# Antibody Fv variants against a mannose-6-phosphate receptor domain

The target is an MRH domain of the human cation-independent mannose-6-phosphate receptor.

Target sequence: KTCSLSGEQQDVSIDLTPLAQSGGSSYISDGKEYLFYLNVCGETEIQFCNKKQAAVCQVKKSDTSQVKAAGRYHNQTLRYSDGDLTLIYFGGDECSSGFQRMSVINFECNKTAGNDGKGTPVFTGEVDCTYFFTWDTEYACVK

Starting Fv, with VH and VL each numbered sequentially: VH: QVQLQESGPGLVKPSETLSLTCTVSGFSISIRDWHWVRQAPGKGLEWLGVIDYNRITNYNTPFTSRLTISVDTSKNQFSLKLSSVTAADTAVYYCARLSIRGTSHWGQGTLVTVSS VL: EIVLTQSPDFQSVTPKEKVTITCRASQSVFVFLHWYQQKPDQSPKLLIKHATTLLSGIPSRFSGSGSGTDFTLTINSLEAEDAATYYCQQSFQLRTTFGQGTKLEIK

Computed backbone of the complex, before any changes:
């Protein structure tokens, strides 16, 4: 499953399904010149992102017609490695360099996260059209 | 201040089993991925394998039949056993913590010589 | 298995020159390519993570570029202490791999 993972030997179980947004709702991260609209377990349903099939959608604040898929929902991998939970959305719209945009979401366990334990993704930077986010949430805590 | 330190015999006879232990200090070995890497004299780095957070092993293909990596949580250690060694297995052996997020912690390395 | 191929294998270089080392991956590793420096009798030392991010304490003459399958490490003005062997490493897969190494010597 693309929205959960488990490890039989160490009793590790992660389920991100409670973070999923629907009904035209999404998480929003402020990237200064851009806004990023994010979802997990589904595409972003925001009108600006229509037809992008994006899980992470980049919209220029000064011109909302400039919309890019910063990672598509069907191009993803969820990794639990070295105690770290990471979700990668790739295969987005091409940059001028020819590289396809992608987003890396670094989850952190936070049992007291706001937004009913869900937290919110925070944009932390960009390297060559790869967009990095941190997301403190109770749903990243290992059961 | 995570520290990794390899220990074990520096000399192993051909056809015997090379056995090394990596002691981890500074944090718990649990729920982390632990790697072994070696370097033959004058040669490049060769990844041997990993034991992951779920204690599933993944070995470099040439070593699949000879290599065992295991964890002893009570001692905060992980280990390497390489069976049926030959002179080609003479190398400096490193234990390492490596991650997709760019974590890179290495032991100081230990030379193991395979010689009669 | 993702194979990383470096070029060149060996380079003898005059101080103050610009040095370029390339690493090609057999399939995309996106930006999950890292550069190490290794001096004789030492463990590898991470210089650059995620293709371009210079670690704290590493001289600014080192830089990295690239994404996908083609990556470059640049030393803008070589210093004598930069004589070492350099490796690229991909971490996109749990089954990590290293390039074969590039040895730099001072002329």
């Amino acid at each position: 499953k693309t929205c959960s993972l488990s490890g039989e030997q160490q009793d590790v179980s992660i389920d991100l399904t409670p973070l999923a947004q629907s009904g035209g709702s999404s998480y929003i991260s402020d990237g200064k010149e851009y806004l990023f609209y994010l979802n997990v377990c589904g595409e972003t349903e925001i009108q600006f992102c229509n037809k992008k099939q994006a899980a992470v959608c980049q919209v220029k604040k000064s011109d909302t017609s400039q919309v890019k898929a910063a990672g598509r929902y069907h191009n993803q991998t969820l990794r639990y490695s070295d105690g770290d939970l990471t979700l990668i959305y790739f295969g987005g719209d091409e940059c001028s360099s020819g590289f396809q945009r992608m987003s890396v979401i670094n989850f952190e366990c936070n049992k007291t996260a706001g937004n009913d334990g869900k937290g919110t993704p925070v944009f932390t930077g960009e390297v060559d059209c790869t967009y990095f986010f941190t997301w403190d949430t109770e749903y990243a805590c290992v059961k | 201040q995570v520290q990794l330190q390899e220990s074990g015999p520096g000399l192993v006879k051909p056809s015997e089993t090379l056995s090394l232990t990596c002691t981890v200090s500074g944090f718990s070995i649990s729920i982390r991925d632990w790697h072994w890497v070696r370097q033959a004299p004058g040669k490049g780095l060769e990844w041997l394998g990993v034991i992951d957070y779920n204690r599933i092993t993944n070995y470099n293909t040439p070593f699949t039949s000879r290599l065992t990596i295991s964890v002893d949580t009570s001692k905060n250690q992980f280990s390497l056993k390489l069976s049926s060694v030959t002179a080609a297995d003479t190398a400096v052996y490193y234990c390492a913590r490596l991650s997709i997020r760019g974590t890179s912690h290495w032991g100081q390395g230990t030379l193991v010589t395979v010689s009669s | 298995e993702i194979v990383l191929t470096q070029s060149p294998d060996f380079q003898s270089v005059t101080p103050k020159e610009k040095v370029t080392i390339t690493c090609r991956a057999s399939q995309s590793v996106f930006v999950f390519l890292h550069w190490y420096q290794q001096k004789p009798d030492q463990s590898p030392k991470l210089l650059i993570k995620h293709a371009t991010t210079l670690l704290s304490g590493i001289p600014s003459r080192f830089s990295g570029s690239g994404s996908g399958t083609d990556f470059t490490l640049t030393i803008n003005s070589l210093e004598a202490e930069d004589a070492a062997t350099y490796y690229c490493q991909q971490s996109f897969q749990l089954r990590t791999t290293f390039g074969q190494g590039t040895k730099l010597e001072i002329k």

All structures and binding outcomes here are computed predictions, not measurements.

## Design 1: VL T53F

VL T53F, in CDR-L2, leaves predicted binding essentially unchanged. Threonine has no lasting contact, whereas phenylalanine lies against target V127 and F132. This added hydrophobic contact brings no clear gain, so the starting Fv remains the incumbent.

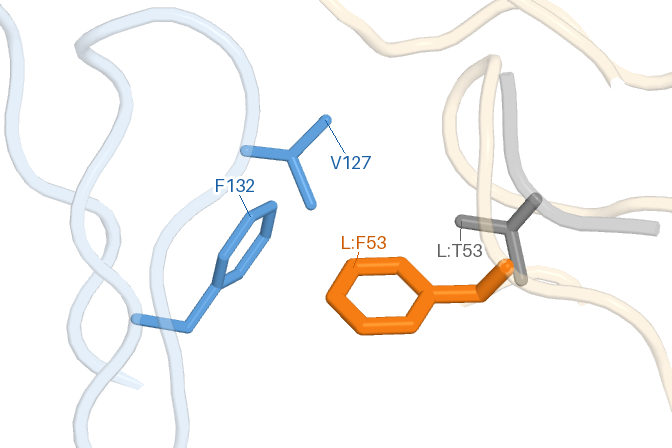
VL T53F beside target V127 and F132, with the old side chain gray, the new one orange and target residues blue. Each close-up shows one of several predicted models, with close polar atoms joined by dashes; the text goes by what most predictions agree on, which may be fewer bonds.

## Design 2: VH N54S/I100M

With VH N54S/I100M, predicted binding is slightly improved. In CDR-H2, serine gives up asparagine's hydrogen bonds to the backbone of target Q9 and Q10. In CDR-H3, methionine settles against target R79, T86 and I88, which isoleucine only grazes. Its longer reach may supply the gain, though neither replacement is tested alone. Both carry forward.

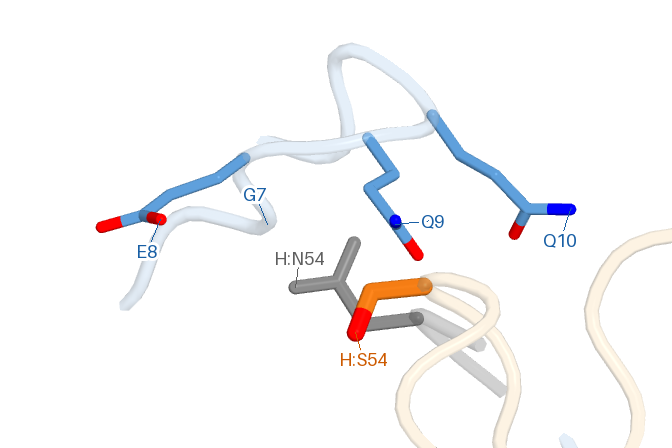
VH N54S with target G7, E8, Q9 and Q10.

## Design 3: VH R55G

VH R55G is computed to be unfavorable. Neither residue at this CDR-H2 position holds a consistent target contact, so direct interactions do not explain the result. Glycine may loosen the loop: nearby VH Y53 trades target V12 for Q10. The incumbent stays.

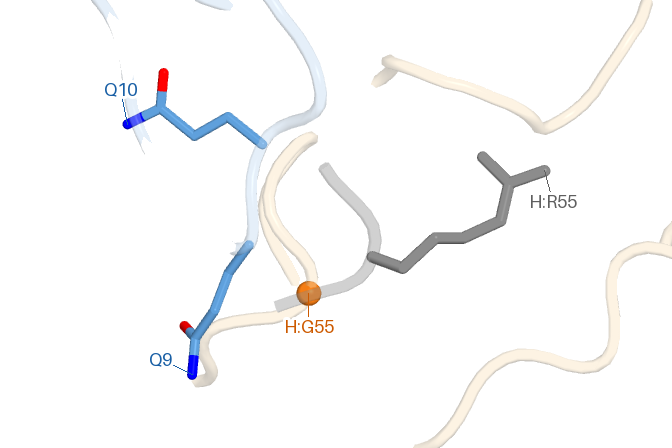
VH R55G with target Q9 and Q10.

## Design 4: VH R101W

VH R101W underperforms severely in silico and is dropped. This CDR-H3 arginine forms salt bridges with target D84 and E108 and hydrogen bonds to N106 and the backbone of L85 and F107. Tryptophan lacks the charge and may be too bulky, but the variant cannot be placed reliably on the target, leaving its contacts unknown.

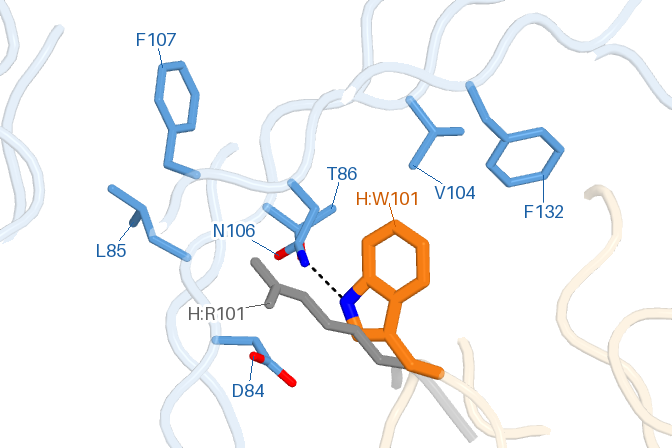
The site of VH R101W, with target D84, L85, N106 and F107.

## Design 5: VL T52S

The predicted effect of VL T52S is slightly positive, and it joins the incumbent. Threonine rests on target V127, while serine, lacking the methyl group, only brushes it. The lighter CDR-L2 contact does not itself explain the gain.

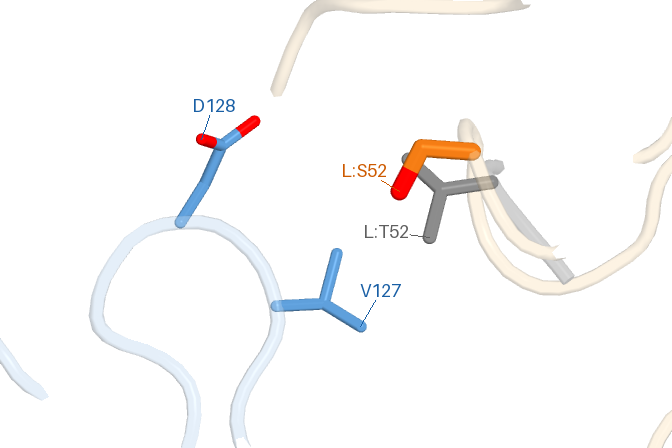
VL T52S near target V127 and D128.

## Design 6: VH T103R and VL T53F/Q93D

VH T103R with VL T53F/Q93D outperforms the incumbent in silico, and all three carry forward. Where threonine hardly reaches target D82, the new CDR-H3 arginine forms salt bridges with D82 and D84. VL F53 again covers target V127 and F132, while VL D93 loses glutamine's faint contact with target R79. Charge pairing is a plausible contributor, but this design cannot apportion credit.

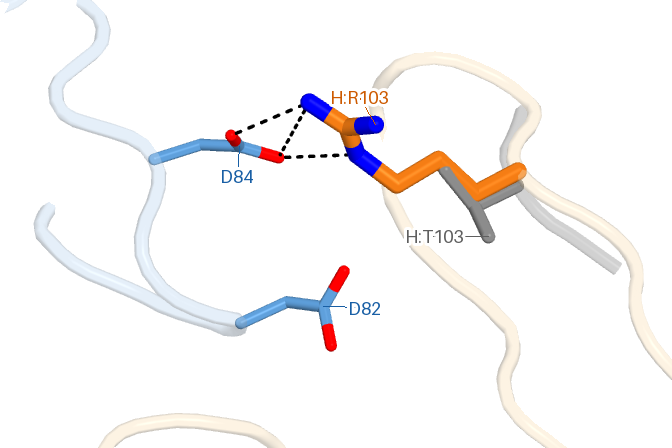
VH T103R with target D82 and D84.

## Design 7: VH S54Q/R97K

After VH S54Q/R97K, predicted binding is reduced, so neither is kept. Serine only skims target Q9, whereas glutamine reaches G7 and hydrogen bonds to the E8 backbone. In CDR-H3, lysine preserves arginine's salt bridge with target D82, but VH D33 loses its backbone hydrogen bond to that residue. Either replacement could be shifting the fit.

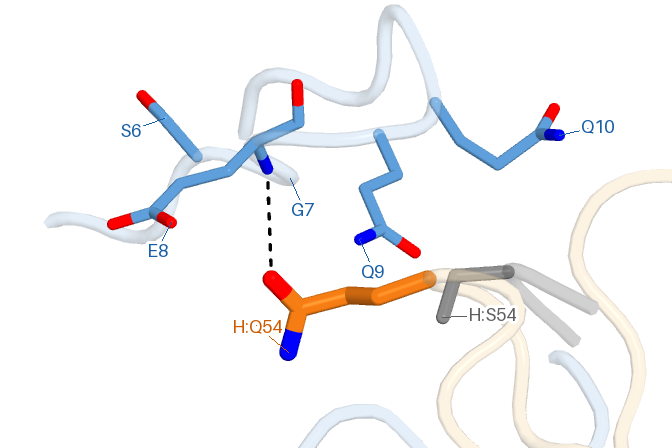
VH S54Q alongside target S6 through Q10.

## Design 8: VL F53E/R95P

VL F53E/R95P is computed to be roughly neutral, and the incumbent stands. Glutamate abandons the ring's contacts with target V127 and F132, while neither residue at VL 95, in CDR-L3, engages the target steadily. As in design 1, the ring appears dispensable in this background.

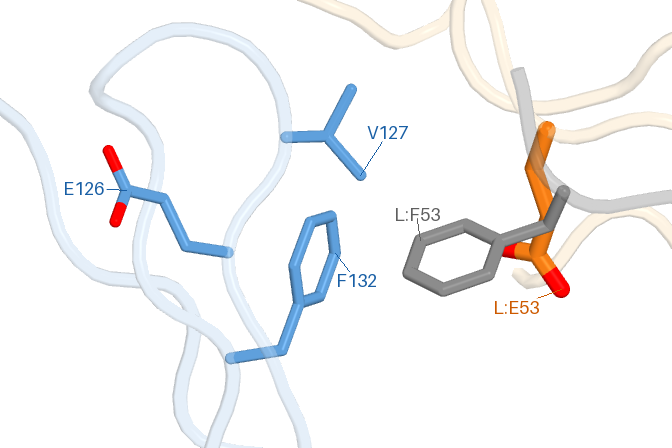
VL F53E with target E126, V127 and F132.

## Design 9: VH R101L and VL H50M/F92W

VH R101L with VL H50M/F92W about matches the incumbent in silico and is not adopted. Leucine stays against target D84 and N106 but forfeits arginine's salt bridges and hydrogen bonds. VL M50 contacts target F132, as histidine does. VL W92 retains the backbone hydrogen bond to target R79 and adds packing against R79 and I88, which may offset the lost polar contacts.

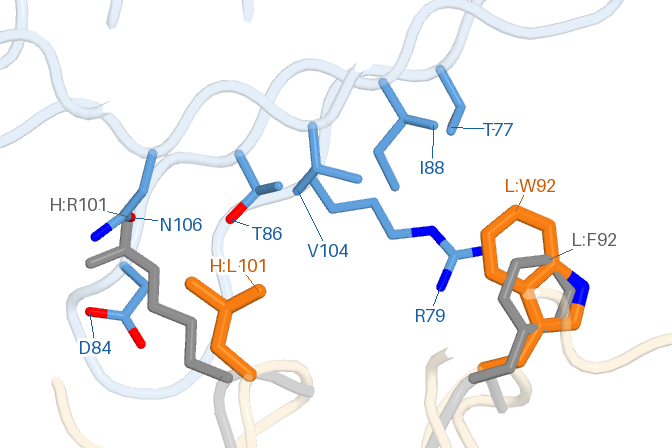
VH R101L and VL F92W with target R79, D84, I88 and N106.

## Design 10: VH R97Y/R101L

For VH R97Y/R101L, the predicted effect is strongly negative, and the pair is discarded. It removes arginines that pair with target D82, D84 and E108, and the modelled complex is too uncertain to assign new contacts. Since design 9 tolerates VH L101, the tyrosine or the absence of those VL replacements may be responsible.

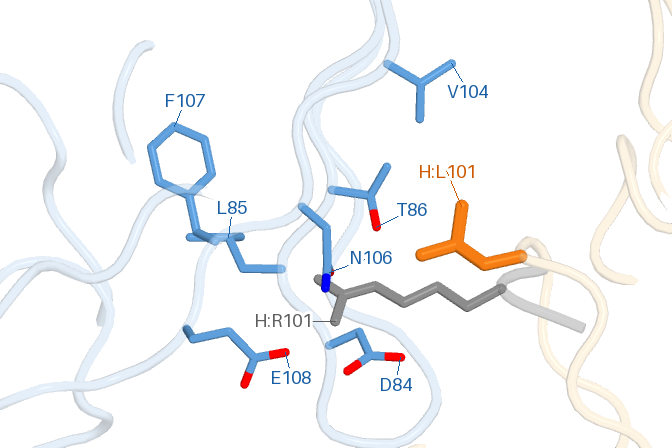
The site of VH R101L, with target D84, N106 and E108.

## Design 11: VL A51V

VL A51V greatly improves predicted binding and enters the incumbent. Alanine scarcely meets target V127, while valine sits against it, probably filling a small hydrophobic gap beside CDR-L2. VL F53 also gains contact with target G125, and VL F30 with target F90, suggesting a closer fit across VL.

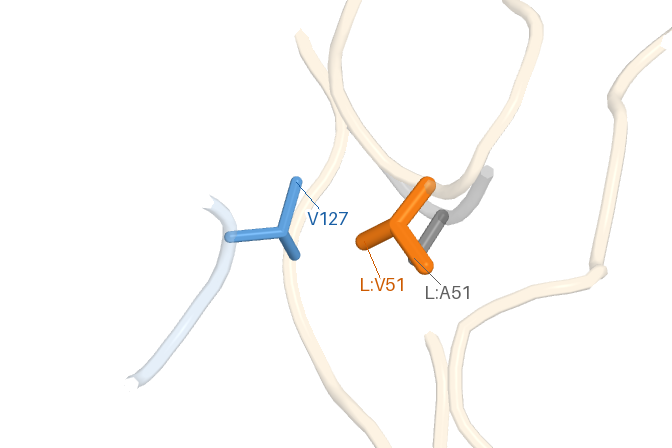
VL A51V beside target V127.

## Design 12: VH R97Y and VL V31T/F53A

VH R97Y with VL V31T/F53A is computed to be highly unfavorable, so the incumbent holds. Tyrosine exchanges the salt bridge with target D82 for a hydrogen bond. In CDR-L1, threonine keeps target T130 but loses V127 and F132, and VL A53 leaves target G125, V127 and F132. Charge pairing and hydrophobic coverage decline together, so their costs cannot be separated.

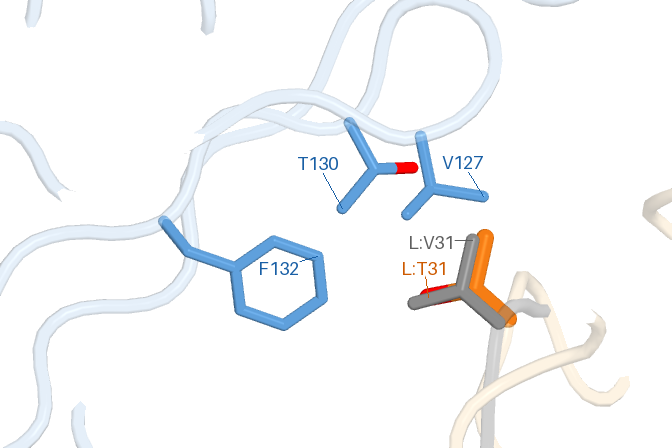
VL V31T with target V127, T130 and F132.

## Design 13: VH D33L

VH D33L, in CDR-H1, reduces predicted binding and is set aside. Leucine removes a negative charge close to target D82 and keeps both the packing and the hydrogen bond from its own backbone. However, aspartate's hydrogen bond to the D82 backbone disappears, which may outweigh any relief of repulsion.

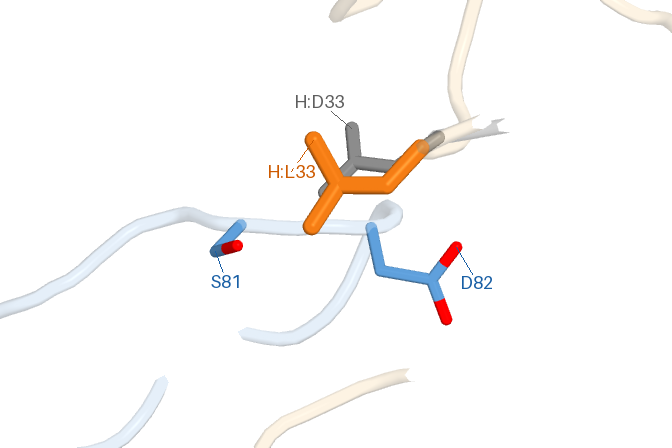
VH D33L near target S81 and D82.

## Design 14: VH R103S

VH R103S slightly underperforms in silico, so arginine stays. Serine loses the salt bridges with target D82 and D84, keeping only a glancing contact with D82. VH R32 picks up a salt bridge with target D84, perhaps softening the loss.

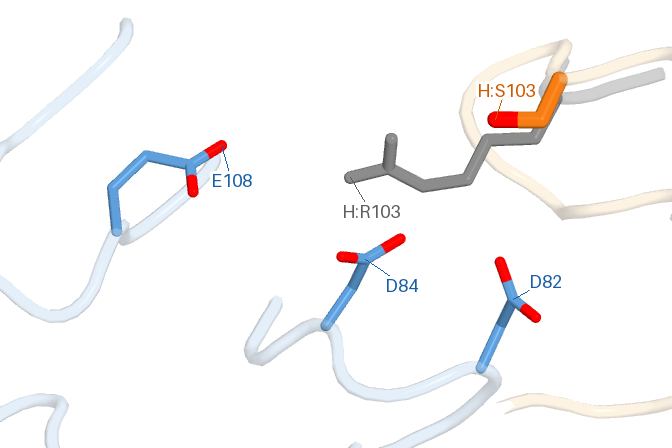
VH R103S with target D82, D84 and E108.

## The final incumbent and what the predictions favor

The best design carries VH N54S/I100M/T103R and VL A51V/T52S/T53F/Q93D. Its predicted binding is greatly improved over the start, and its interface is modelled with confidence.

Final sequence: VH: QVQLQESGPGLVKPSETLSLTCTVSGFSISIRDWHWVRQAPGKGLEWLGVIDYSRITNYNTPFTSRLTISVDTSKNQFSLKLSSVTAADTAVYYCARLSMRGRSHWGQGTLVTVSS VL: EIVLTQSPDFQSVTPKEKVTITCRASQSVFVFLHWYQQKPDQSPKLLIKHVSFLLSGIPSRFSGSGSGTDFTLTINSLEAEDAATYYCQQSFDLRTTFGQGTKLEIK

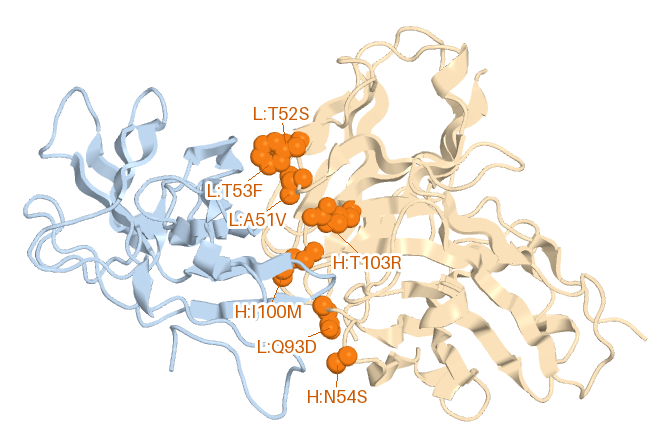
The final complex, with the target pale blue, the binder pale orange and side chains that differ from the start as orange spheres.

The predictions favor a positively charged CDR-H3 facing target D82, D84 and E108, with arginine at VH 97, VH 101 and, more modestly, VH 103. Nearby, aspartate suits VH 33, apparently for its hydrogen bonding, and methionine at VH 100 reaches target R79 and I88.

From VL, they favor hydrophobic side chains around target V127 and F132. Valine at VL 51 gives the clearest gain, and serine is slightly preferred at VL 52. VL V31 and F53 share this patch, though the ring shows no benefit alone. Aromatic VL F30 and F32, never varied, cover target I88, F90, F99 and M102.

The replacements to avoid are VH R101W, R55G and D33L. VH R97Y and R97K are also suspect, although both appear only in combinations. Extra contact alone is no assurance of better predicted binding.